# Lecture notes: designing a three-helix minibinder against YceD

The target is the large ribosomal RNA subunit accumulation protein YceD from a Gammaproteobacteria bacterium; the sequence used may be one domain of it. The binder is a 67-residue minibinder.

Target sequence: MTEVTPQHSLNPGDLARARASVEYRVVPDAFVRLGTAVARHEEAVTVGLRFAPVRGGGIRVRGMASTTVIAACQTCLEELQLTLAAEIDLLLHSEAEVLEAQPIDQDTLQYAEGVLGCTDLVEDQLLLELPMVPRHGTDCMDTLDYTAPPAPELRRSSPFDALRDIDLPV

Starting binder sequence: DEIKEFIKKYAIIILKIFDEIAKKKTGSVKLKKKLEEWKEYAKKSDVNDPFPIKIINQLEKLIKKID

In silico complex, binder last:
Amino acid sequence: MTEVTPQHSLNPGDLARARASVEYRVVPDAFVRLGTAVARHEEAVTVGLRFAPVRGGGIRVRGMASTTVIAACQTCLEELQLTLAAEIDLLLHSEAEVLEAQPIDQDTLQYAEGVLGCTDLVEDQLLLELPMVPRHGTDCMDTLDYTAPPAPELRRSSPFDALRDIDLPV
Amino acid sequence: DEIKEFIKKYAIIILKIFDEIAKKKTGSVKLKKKLEEWKEYAKKSDVNDPFPIKIINQLEKLIKKID
Repeated sequence: MTEVTPQHSLNPGDLARARASVEYRVVPDAFVRLGTAVARHEEAVTVGLRFAPVRGGGIRVRGMASTTVIAACQTCLEELQLTLAAEIDLLLHSEAEVLEAQPIDQDTLQYAEGVLGCTDLVEDQLLLELPMVPRHGTDCMDTLDYTAPPAPELRRSSPFDALRDIDLPV
Repeated sequence: DEIKEFIKKYAIIILKIFDEIAKKKTGSVKLKKKLEEWKEYAKKSDVNDPFPIKIINQLEKLIKKID
């Protein structure tokens, strides 16, 4: 029932002062970068976020985002449904020096004030959940060892074997 | 042949996206972990082939952007 626009935007400052929680769904069209990495994205992304102030003037954003996408299996090229579920735990702060001083296990986002489009934040987290080698677990493989990697070289082929003939970005 | 081309396309898209995410620092912890896993995977390719060295160098550049 709950629908949201592709430009769903929030004010983290206001939400943090209220210690608010928000829950919403975003249509797939809002996630252009995710769409370039998969074959199809047809399920709305479900987002739940909590906002709280922290000492030092920052904002803690915690929550979850989830969706499903259709990718191509790298073994058989048939469609493969992937569930993407991202845990979100970010510290927002205006000062880069403060963000750099955070513990190694704290993700950060530079944010000063005003309205923030949360779609890019959510999309980044979902993109990081994409597997390195999208493939089916069982039915499209004719190998005997579909549950464990080969000991000497992980596998007979890697996703990078196909890159030998091209220049890579950067 | 078709599979090889798809694998190339996916890798190019994902690496470009990861480079963009590295500039933002919004998922530095997760991204660094994923890049280190990819680097280790690439190291187990033929080490005498200059192609794996190129992949490793690109992955290391991305990791430095996170720092």

Everything here is computed, not measured: the complexes are predicted structures, and each verdict on binding is read from how those predicted interfaces score.

## The site

The target offers a mostly apolar surface with charged edges. Its helical residues Leu127 and Leu128 sit near the acidic Asp120, Asp124 and Glu129. A loop from Leu130 to Arg135 follows, and a further patch runs from Phe160 to Val170. Strand residues Ala72 and Leu77 lie at one end, and the acidic loop residues Asp105 and Asp107 at another.

The starting binder lays helix 1 along much of this surface. Its Tyr10 side chain hydrogen-bonds to the backbone of the target's Pro131, and its Lys24 forms a salt bridge with the target's Asp124. Helix 2 adds Lys30, Lys34 and Trp38, while helix 3 reaches the target's Leu168 and Val170. All swaps below are in the binder, and each trial is compared with the running best.

## Trial 1: p.Ser28Lys + p.Val29Tyr

Q: At the start of helix 2, what do a lysine and a tyrosine do in place of two smaller residues?

A: Predicted affinity rises, and both swaps are carried forward. Ser28 and Val29 each made a backbone hydrogen bond to the target's Asp107, and Lys28 and Tyr29 keep those bonds. Tyr29 also rests against the target's Asp105. Lys30 loses its salt bridge with the target's Glu129 but gains a backbone bond to Asp107. A positive lysine probably suits this acidic loop, though the pair shares the credit.

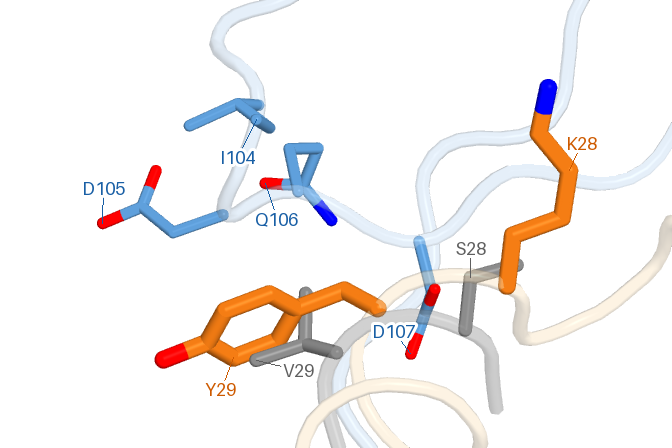
Close-up of p.Val29Tyr and p.Ser28Lys, with the old side chains gray, the new ones orange and the target's Ile104, Asp105, Gln106 and Asp107 blue. Dashes in these pictures mark polar contacts in a single prediction; the discussion ignores those that don't recur across predictions.

## Trial 2: p.Tyr10Asn + p.Ile14Met + p.Lys54Ser

Q: What follows from two swaps in helix 1 and one in helix 3?

A: Predicted affinity falls, so the running best stands. Tyr10 gives up its side-chain bond to the backbone of the target's Pro131, and Asn10 makes only glancing contact. Met14 does settle against the target's Leu130, but Ser54 loses Lys54's bond to the backbone of Ile166. The whole binder also shifts. Asparagine is probably too small to replace tyrosine here, but three swaps share the blame.

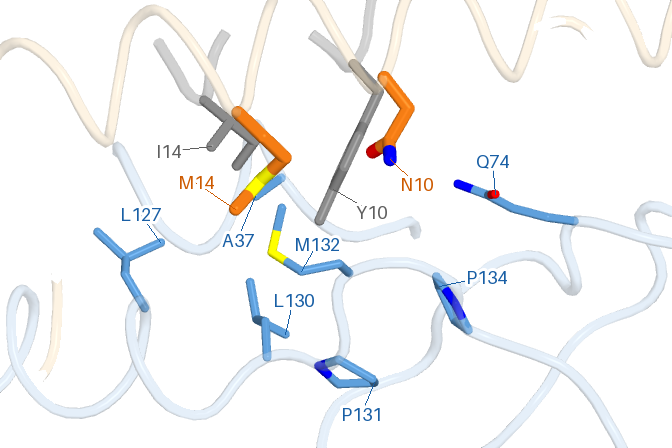
Close-up of p.Tyr10Asn and p.Ile14Met with the target's Ala37, Gln74, Leu127, Leu130, Pro131, Met132 and Pro134.

## Trial 3: p.Thr26Val + p.Trp38Val

Q: Can valine serve both in the loop after helix 1 and midway along helix 2?

A: Predicted affinity hardly moves, and the running best is kept. Val26 trades the target's Leu109 for Asp107. Trp38 touched the target's Pro131 and Met132; Val38 keeps only Met132. Ile14 and Phe18 gain contact with Met132, while Tyr29 loses its backbone bond to Asp107. These gains and losses may simply offset one another.

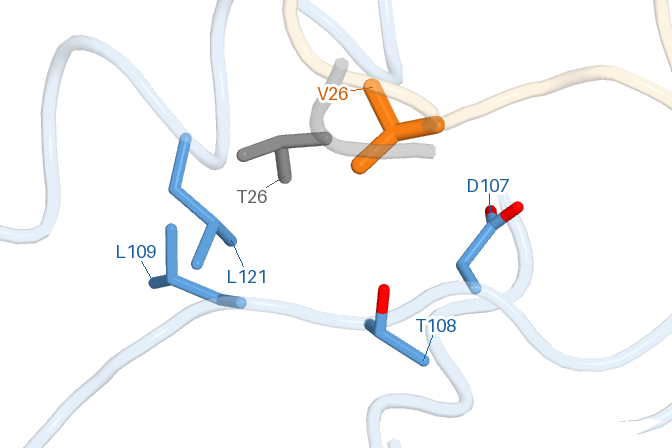
Close-up of p.Thr26Val with the target's Asp107, Thr108, Leu109 and Leu121.

## Trial 4: p.Glu2Thr

Q: Does the charge on Glu2, at the tip of helix 1, matter?

A: Predicted affinity is about level, and the swap is not adopted. Glu2 lies against the target's Leu77, and so does Thr2. Leucine offers no charge to pair with, which probably explains why losing the glutamate costs so little.

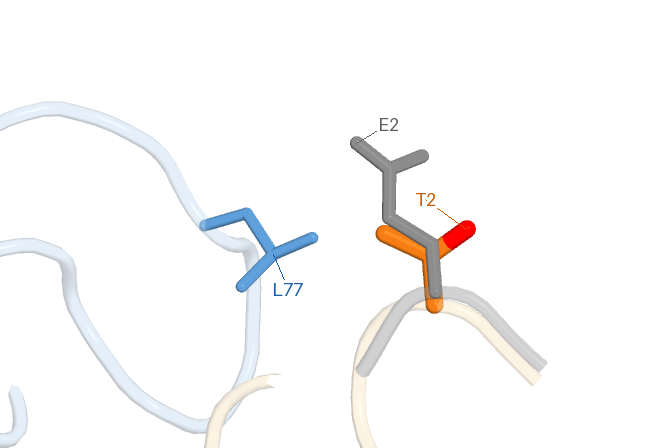
Close-up of p.Glu2Thr with the target's Leu77.

## Trial 5: p.Lys4Arg + p.Ile12Val

Q: What do two conservative swaps do on helix 1?

A: Predicted affinity stays roughly where it was, so the running best is unchanged. Lys4 loses its contact with the target's Ala162, and Ile12 its contact with Ile166; neither replacement finds a steady partner. Lys8 also leaves Ile166, and Lys16 leaves Pro169. These contacts perhaps contribute little, since their loss together has no clear cost.

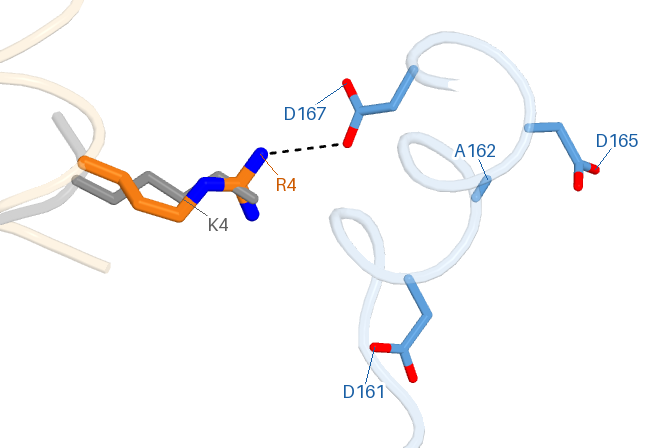
Close-up of p.Lys4Arg with the target's Asp161, Ala162, Asp165 and Asp167.

## Trial 6: p.Ile3Gln + p.Phe6Leu + p.Trp38Lys

Q: What if two apolar residues turn polar while a phenylalanine shrinks to leucine?

A: Up goes predicted affinity, and all three swaps join the running best. Gln3 keeps Ile3's contact with the target's Leu77 and adds side-chain bonds to the backbone of Gln74 and Thr75. Leu6 retains Ala72 and Gln74 but drops Leu77. Lys38 gives up Pro131, stays on Met132, and bonds through its side chain to the backbone of Leu128 and Leu130. The new polar bonds probably help, but nothing separates the three contributions.

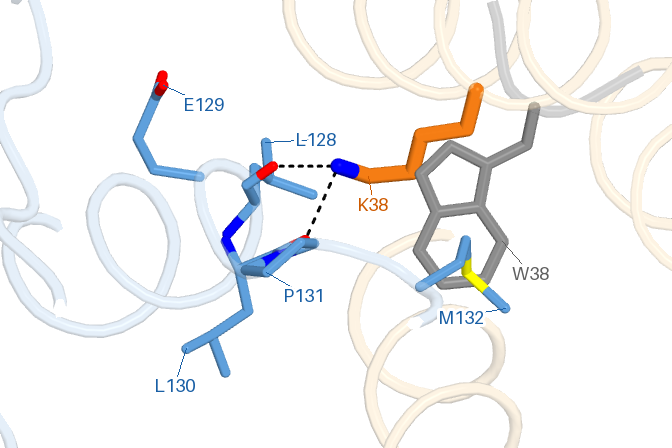
Close-up of p.Trp38Lys with the target's Leu128, Glu129, Leu130, Pro131 and Met132.

## Trial 7: p.Asn48Phe

Q: Near the end of helix 2, does a large aromatic side chain find anything to hold?

A: Predicted affinity is essentially flat, and Asn48 stays. Neither Asn48 nor Phe48 has a steady target contact. Elsewhere, Leu15 loses the target's Met132 and Lys24 loses its salt bridge with Asp120. The contacts do not explain why those losses leave the prediction level.

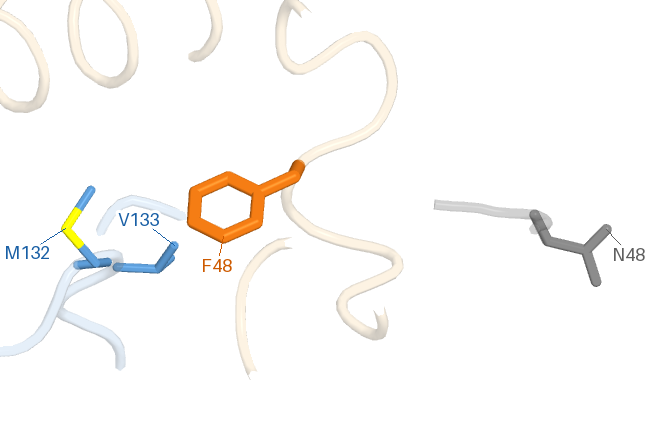
Close-up of p.Asn48Phe, the old binder laid onto the new pose, with the target's Met132 and Val133.

## Trial 8: p.Lys61Arg

Q: In helix 3, is one positive residue as good as another?

A: Little changes in predicted affinity, and lysine remains. Lys61 only grazes the target's Val170, and Arg61 has no steady contact, while Lys54 gains the target's Leu168. With the charge preserved and so little contact at stake, a level result is unsurprising.

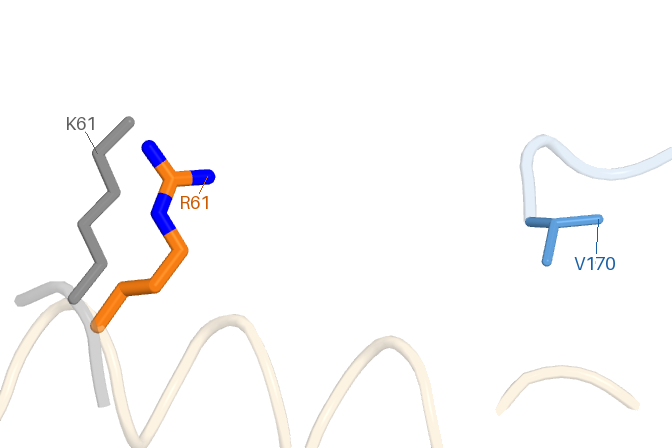
Close-up of p.Lys61Arg with the target's Val170.

## Trial 9: p.Ile13Arg + p.Lys16Arg + p.Leu31Val

Q: How does the interface take two arginines on helix 1 and a smaller residue on helix 2?

A: Predicted affinity falls, and none of the swaps is kept. Ile13 sat against the target's Ala37, which Arg13 merely brushes. Arg16 loses Lys16's contact with Pro169, whereas Val31 still meets Leu128. Tyr10's bond to the backbone of Pro131 and Lys24's salt bridge with Asp120 also vanish. A charged arginine is probably a poor match for Ala37, although the trio cannot be untangled.

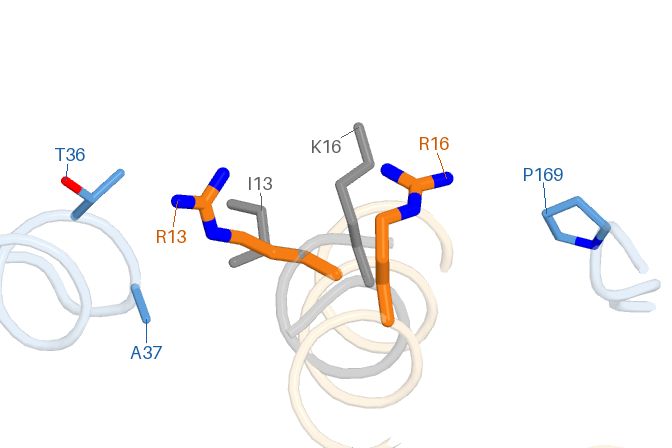
Close-up of p.Ile13Arg and p.Lys16Arg with the target's Thr36, Ala37 and Pro169.

## Trial 10: p.Lys8Phe + p.Asn48Asp

Q: Would an aromatic residue at position 8 use the target's apolar patch better, alongside an acid at position 48?

A: A fall in predicted affinity sends both swaps back. Lys8 touched the target's Ala162 and Ile166; Phe8 touches Ala162 and Leu163. Position 48 again has no steady contact. Leu6 loses Ala72, and Thr26 loses its side-chain bond to the backbone of Thr108. Phe8's own contacts look adequate, so they do not explain the fall.

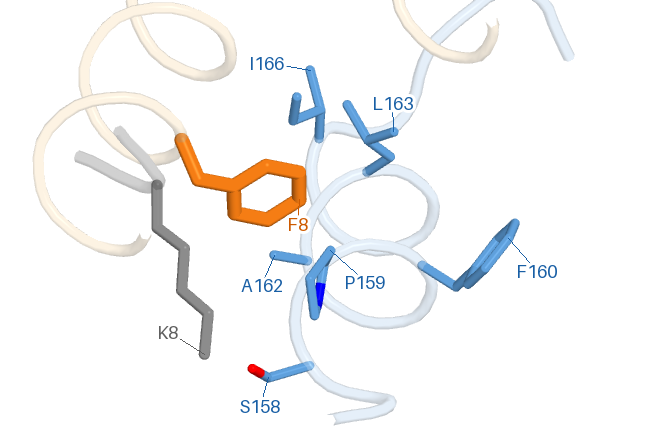
Close-up of p.Lys8Phe with the target's Ser158, Pro159, Phe160, Ala162, Leu163 and Ile166.

## Trial 11: p.Tyr10Phe + p.Asn48Arg

Q: Tyr10 and phenylalanine differ by one hydroxyl. What happens when it goes, with arginine placed at position 48?

A: Predicted affinity falls, and the running best holds. Phe10 stays against the target's Pro134 but loses Met132 and the side-chain bond to the backbone of Pro131. Arg48 makes no steady contact. The missing hydroxyl is a likely reason, since phenylalanine cannot make that bond.

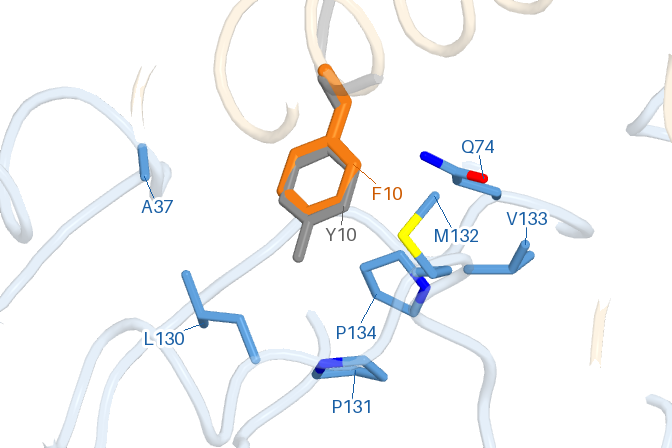
Close-up of p.Tyr10Phe with the target's Ala37, Gln74, Leu130, Pro131, Met132, Val133 and Pro134.

## Trial 12: p.Leu6Phe + p.Leu15Asn + p.Pro50Asp

Q: What comes of restoring Phe6 while making positions 15 and 50 polar?

A: Predicted affinity drops, and the three swaps are left out. Phe6 recovers the target's Leu77 and keeps Ala72 and Gln74. Leu15 had held Met132 and Leu168, but Asn15 only skims Leu168 and Pro169. Asp50 loses even Pro50's light touch on Phe160 and Arg164. Polar asparagine probably suits that apolar spot badly, though the blame remains shared.

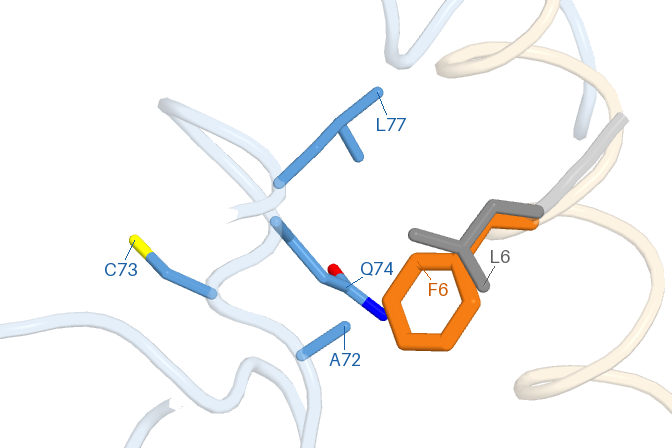
Close-up of p.Leu6Phe with the target's Ala72, Cys73, Gln74 and Leu77.

## Trial 13: p.Asn48Arg

Q: What does arginine at position 48 do by itself?

A: Predicted affinity is much the same, and the running best does not change. Arg48 comes only lightly near the target's Arg156, a like charge that offers no attraction. Tyr41 gains a hydrogen bond to the target's Arg135, while Thr26 loses its bond to the backbone of Thr108. Because Arg48 alone has no clear cost, the fall in Trial 11 points towards Phe10.

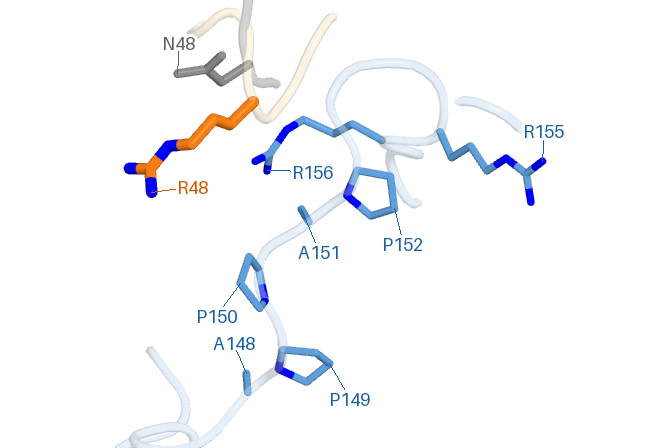
Close-up of p.Asn48Arg with the target's Ala148, Pro149, Pro150, Ala151, Pro152, Arg155 and Arg156.

## Trial 14: p.Ile13Phe + p.Lys34Glu

Q: What happens when position 13 grows and position 34 reverses its charge?

A: Predicted affinity falls sharply, so neither swap survives. Phe13 keeps the target's Ala37 and adds Thr36. Lys34 had a salt bridge with the target's Glu129; Glu34 puts a negative charge beside that negative residue. Lys30 picks up a salt bridge with Glu129, yet the prediction still drops. Charge repulsion is a plausible cause, but Phe13 cannot be cleared.

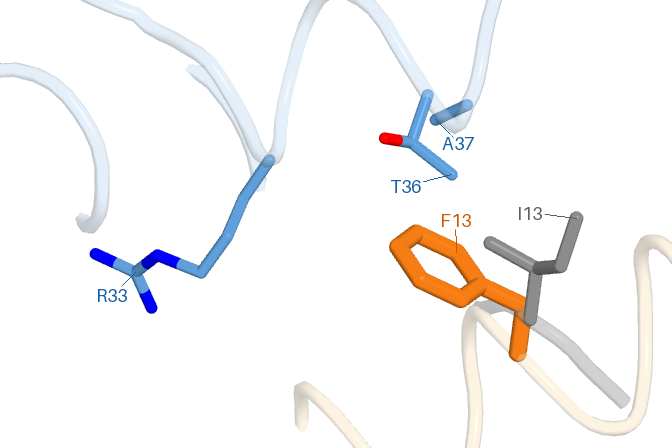
Close-up of p.Ile13Phe with the target's Arg33, Thr36 and Ala37.

## Trial 15: p.Gly27Leu

Q: Glycine has no side chain to offer. What does leucine do in the loop between helices 1 and 2?

A: Predicted affinity rises, and Leu27 enters the running best. Gly27 barely met the target's Asp107 and Thr108, whereas Leu27 lies against Asp107, Leu121, Asp124 and Gln125. Thr26 loses its bond to the backbone of Thr108. The added apolar contact probably outweighs that loss, and here a single swap earns the credit.

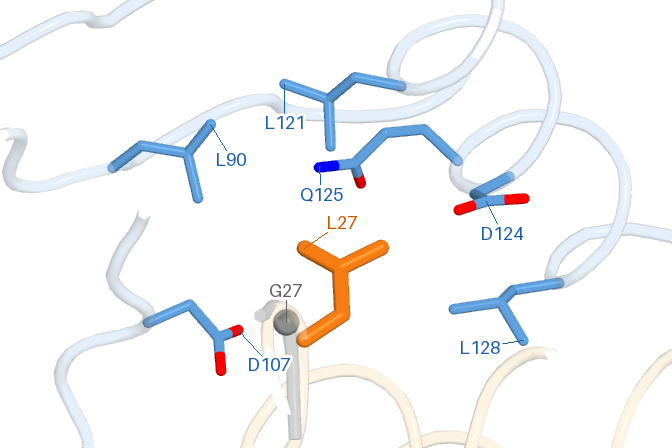
Close-up of p.Gly27Leu with the target's Leu90, Asp107, Leu121, Asp124, Gln125 and Leu128.

## Trial 16: p.Tyr10Leu + p.Lys24Ala + p.Tyr29Asn

Q: What if three contact residues are cut back at once?

A: Predicted affinity falls steeply, and the running best stays put. Tyr10 had its bond to the backbone of the target's Pro131, Lys24 its salt bridges with Asp120 and Asp124, and Tyr29 its place on Asp105. The model no longer places the variant reliably, so its new contacts cannot be read. Losing Lys24's positive charge may contribute, but the damage cannot be divided among the three.

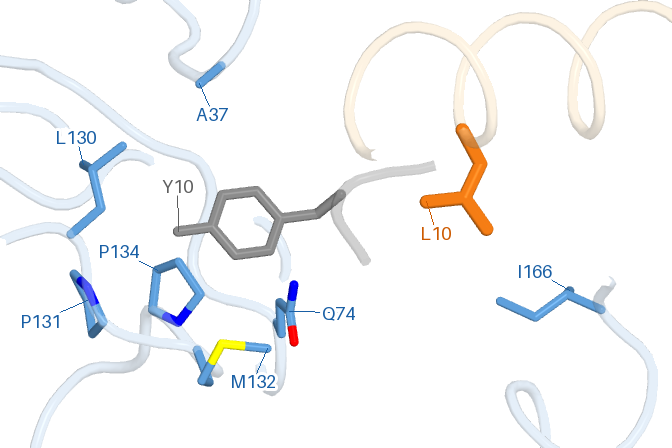
Close-up of p.Tyr10Leu, the variant laid onto the earlier design's pose, with the target's Ala37, Gln74, Leu130, Pro131, Met132, Pro134 and Ile166.

## Trial 17: p.Ile17Met + p.Leu27Val + p.Lys28Arg

Q: How much do three close substitutions matter around the helix 1–helix 2 turn?

A: Predicted affinity falls by a large margin, and all three are dropped. Met17 keeps the target's Leu127 and adds Arg33 and Ala37. Arg28 retains the backbone bond to Asp107. Val27, however, gives up Asp107, Leu121 and Asp124, keeping Gln125 and gaining Leu128. Valine's smaller size may matter, but the contacts do not account for so large a drop.

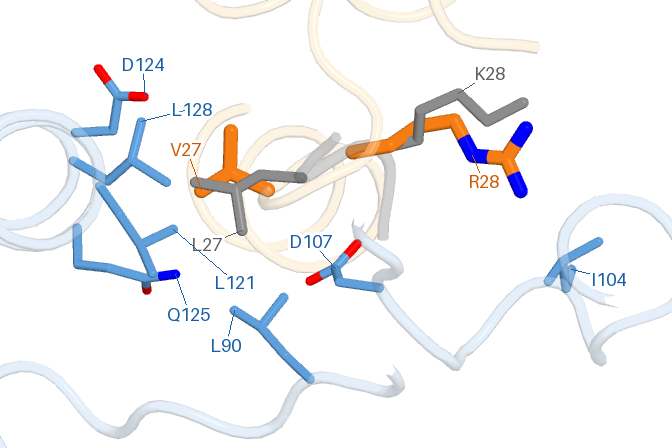
Close-up of p.Leu27Val and p.Lys28Arg with the target's Leu90, Ile104, Asp107, Leu121, Asp124, Gln125 and Leu128.

## Trial 18: p.Lys4Arg + p.Asp19Ser + p.Ile21Val

Q: What do three modest swaps along helix 1 add up to?

A: A large fall in predicted affinity, which leaves the running best in place. Arg4 only skims the target around Ala162, and position 19 has no steady contact before or after. Val21 keeps Leu128 but loses Asp124. Leu27 also leaves Leu121. The shorter Val21 may play a part, yet these small changes do not explain the scale of the loss.

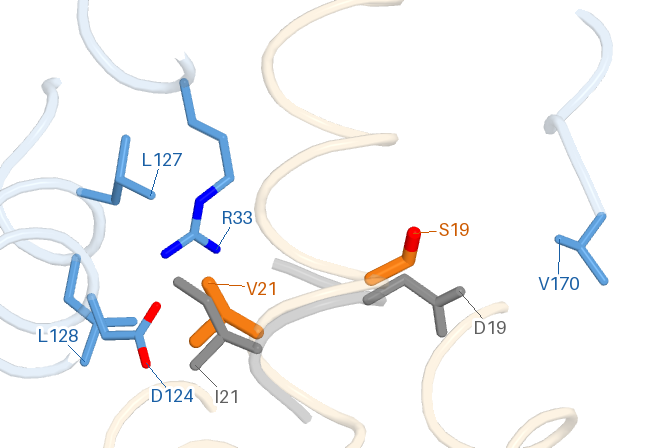
Close-up of p.Ile21Val and p.Asp19Ser with the target's Arg33, Asp124, Leu127, Leu128 and Val170.

## Trial 19: p.Asp46Glu

Q: Does lengthening an acidic side chain late in helix 2 change anything?

A: Predicted affinity shows no real shift, and Asp46 is retained. Neither residue has a steady target contact, and the charge is the same. Ile7, Ile21 and Tyr41 gain contacts with the target's Phe160, Leu127 and Val133 respectively, without a clear benefit.

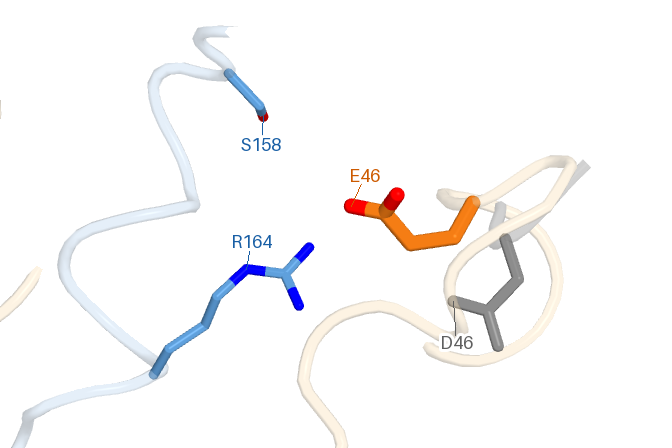
Close-up of p.Asp46Glu with the target's Ser158 and Arg164.

## The overall best

The overall best is the design reached in Trial 15. It carries p.Ile3Gln + p.Phe6Leu + p.Gly27Leu + p.Ser28Lys + p.Val29Tyr + p.Trp38Lys, and its predicted affinity is far above the start's.

Final binder sequence: DEQKELIKKYAIIILKIFDEIAKKKTLKYKLKKKLEEKKEYAKKSDVNDPFPIKIINQLEKLIKKID

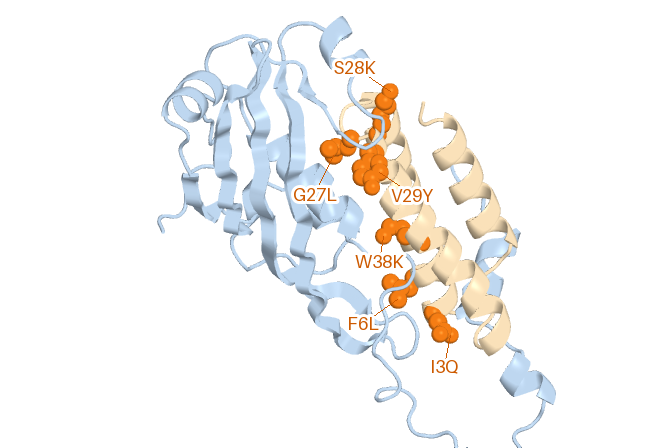
The whole final complex, with the target pale blue, the binder pale orange and the side chains that differ from the start shown as orange spheres.

## What this target wants from a binder

The predictions favor an apolar face on helix 1, with Ile13, Leu15, Ile17 and Ile21 set against the target's Ala37, Met132, Leu127 and Leu128. Swaps at each of these positions appear only in groups that fall, so their separate weights remain unknown. Position 10 favors tyrosine, which joins apolar contact to a side-chain bond with the backbone of Pro131. Asparagine, phenylalanine and leucine all appear in losing groups, and the phenylalanine case is the clearest.

Position 27 wants an apolar side chain with some reach: leucine beats glycine on its own, and valine appears in a group that falls sharply. Around it, positive charge suits the acidic residues. Lys24 faces Asp120 and Asp124, Lys28 sits by Asp107, and Lys34 pairs with Glu129. Glutamate at position 34 is best avoided, though its trial also changed position 13.

Gln3 and Lys38 show how polar side chains can bond to exposed target backbone while keeping apolar contact. They arrived with Leu6, so their shares are uncertain. Tyr29 likewise shares its credit with Lys28.

Some positions look tolerant. Single swaps at 2, 46, 48 and 61 leave the prediction about level, so effort is better spent elsewhere. More contact is no guarantee either: Phe8 and Phe13 both touch the target well, yet both belong to groups that fall.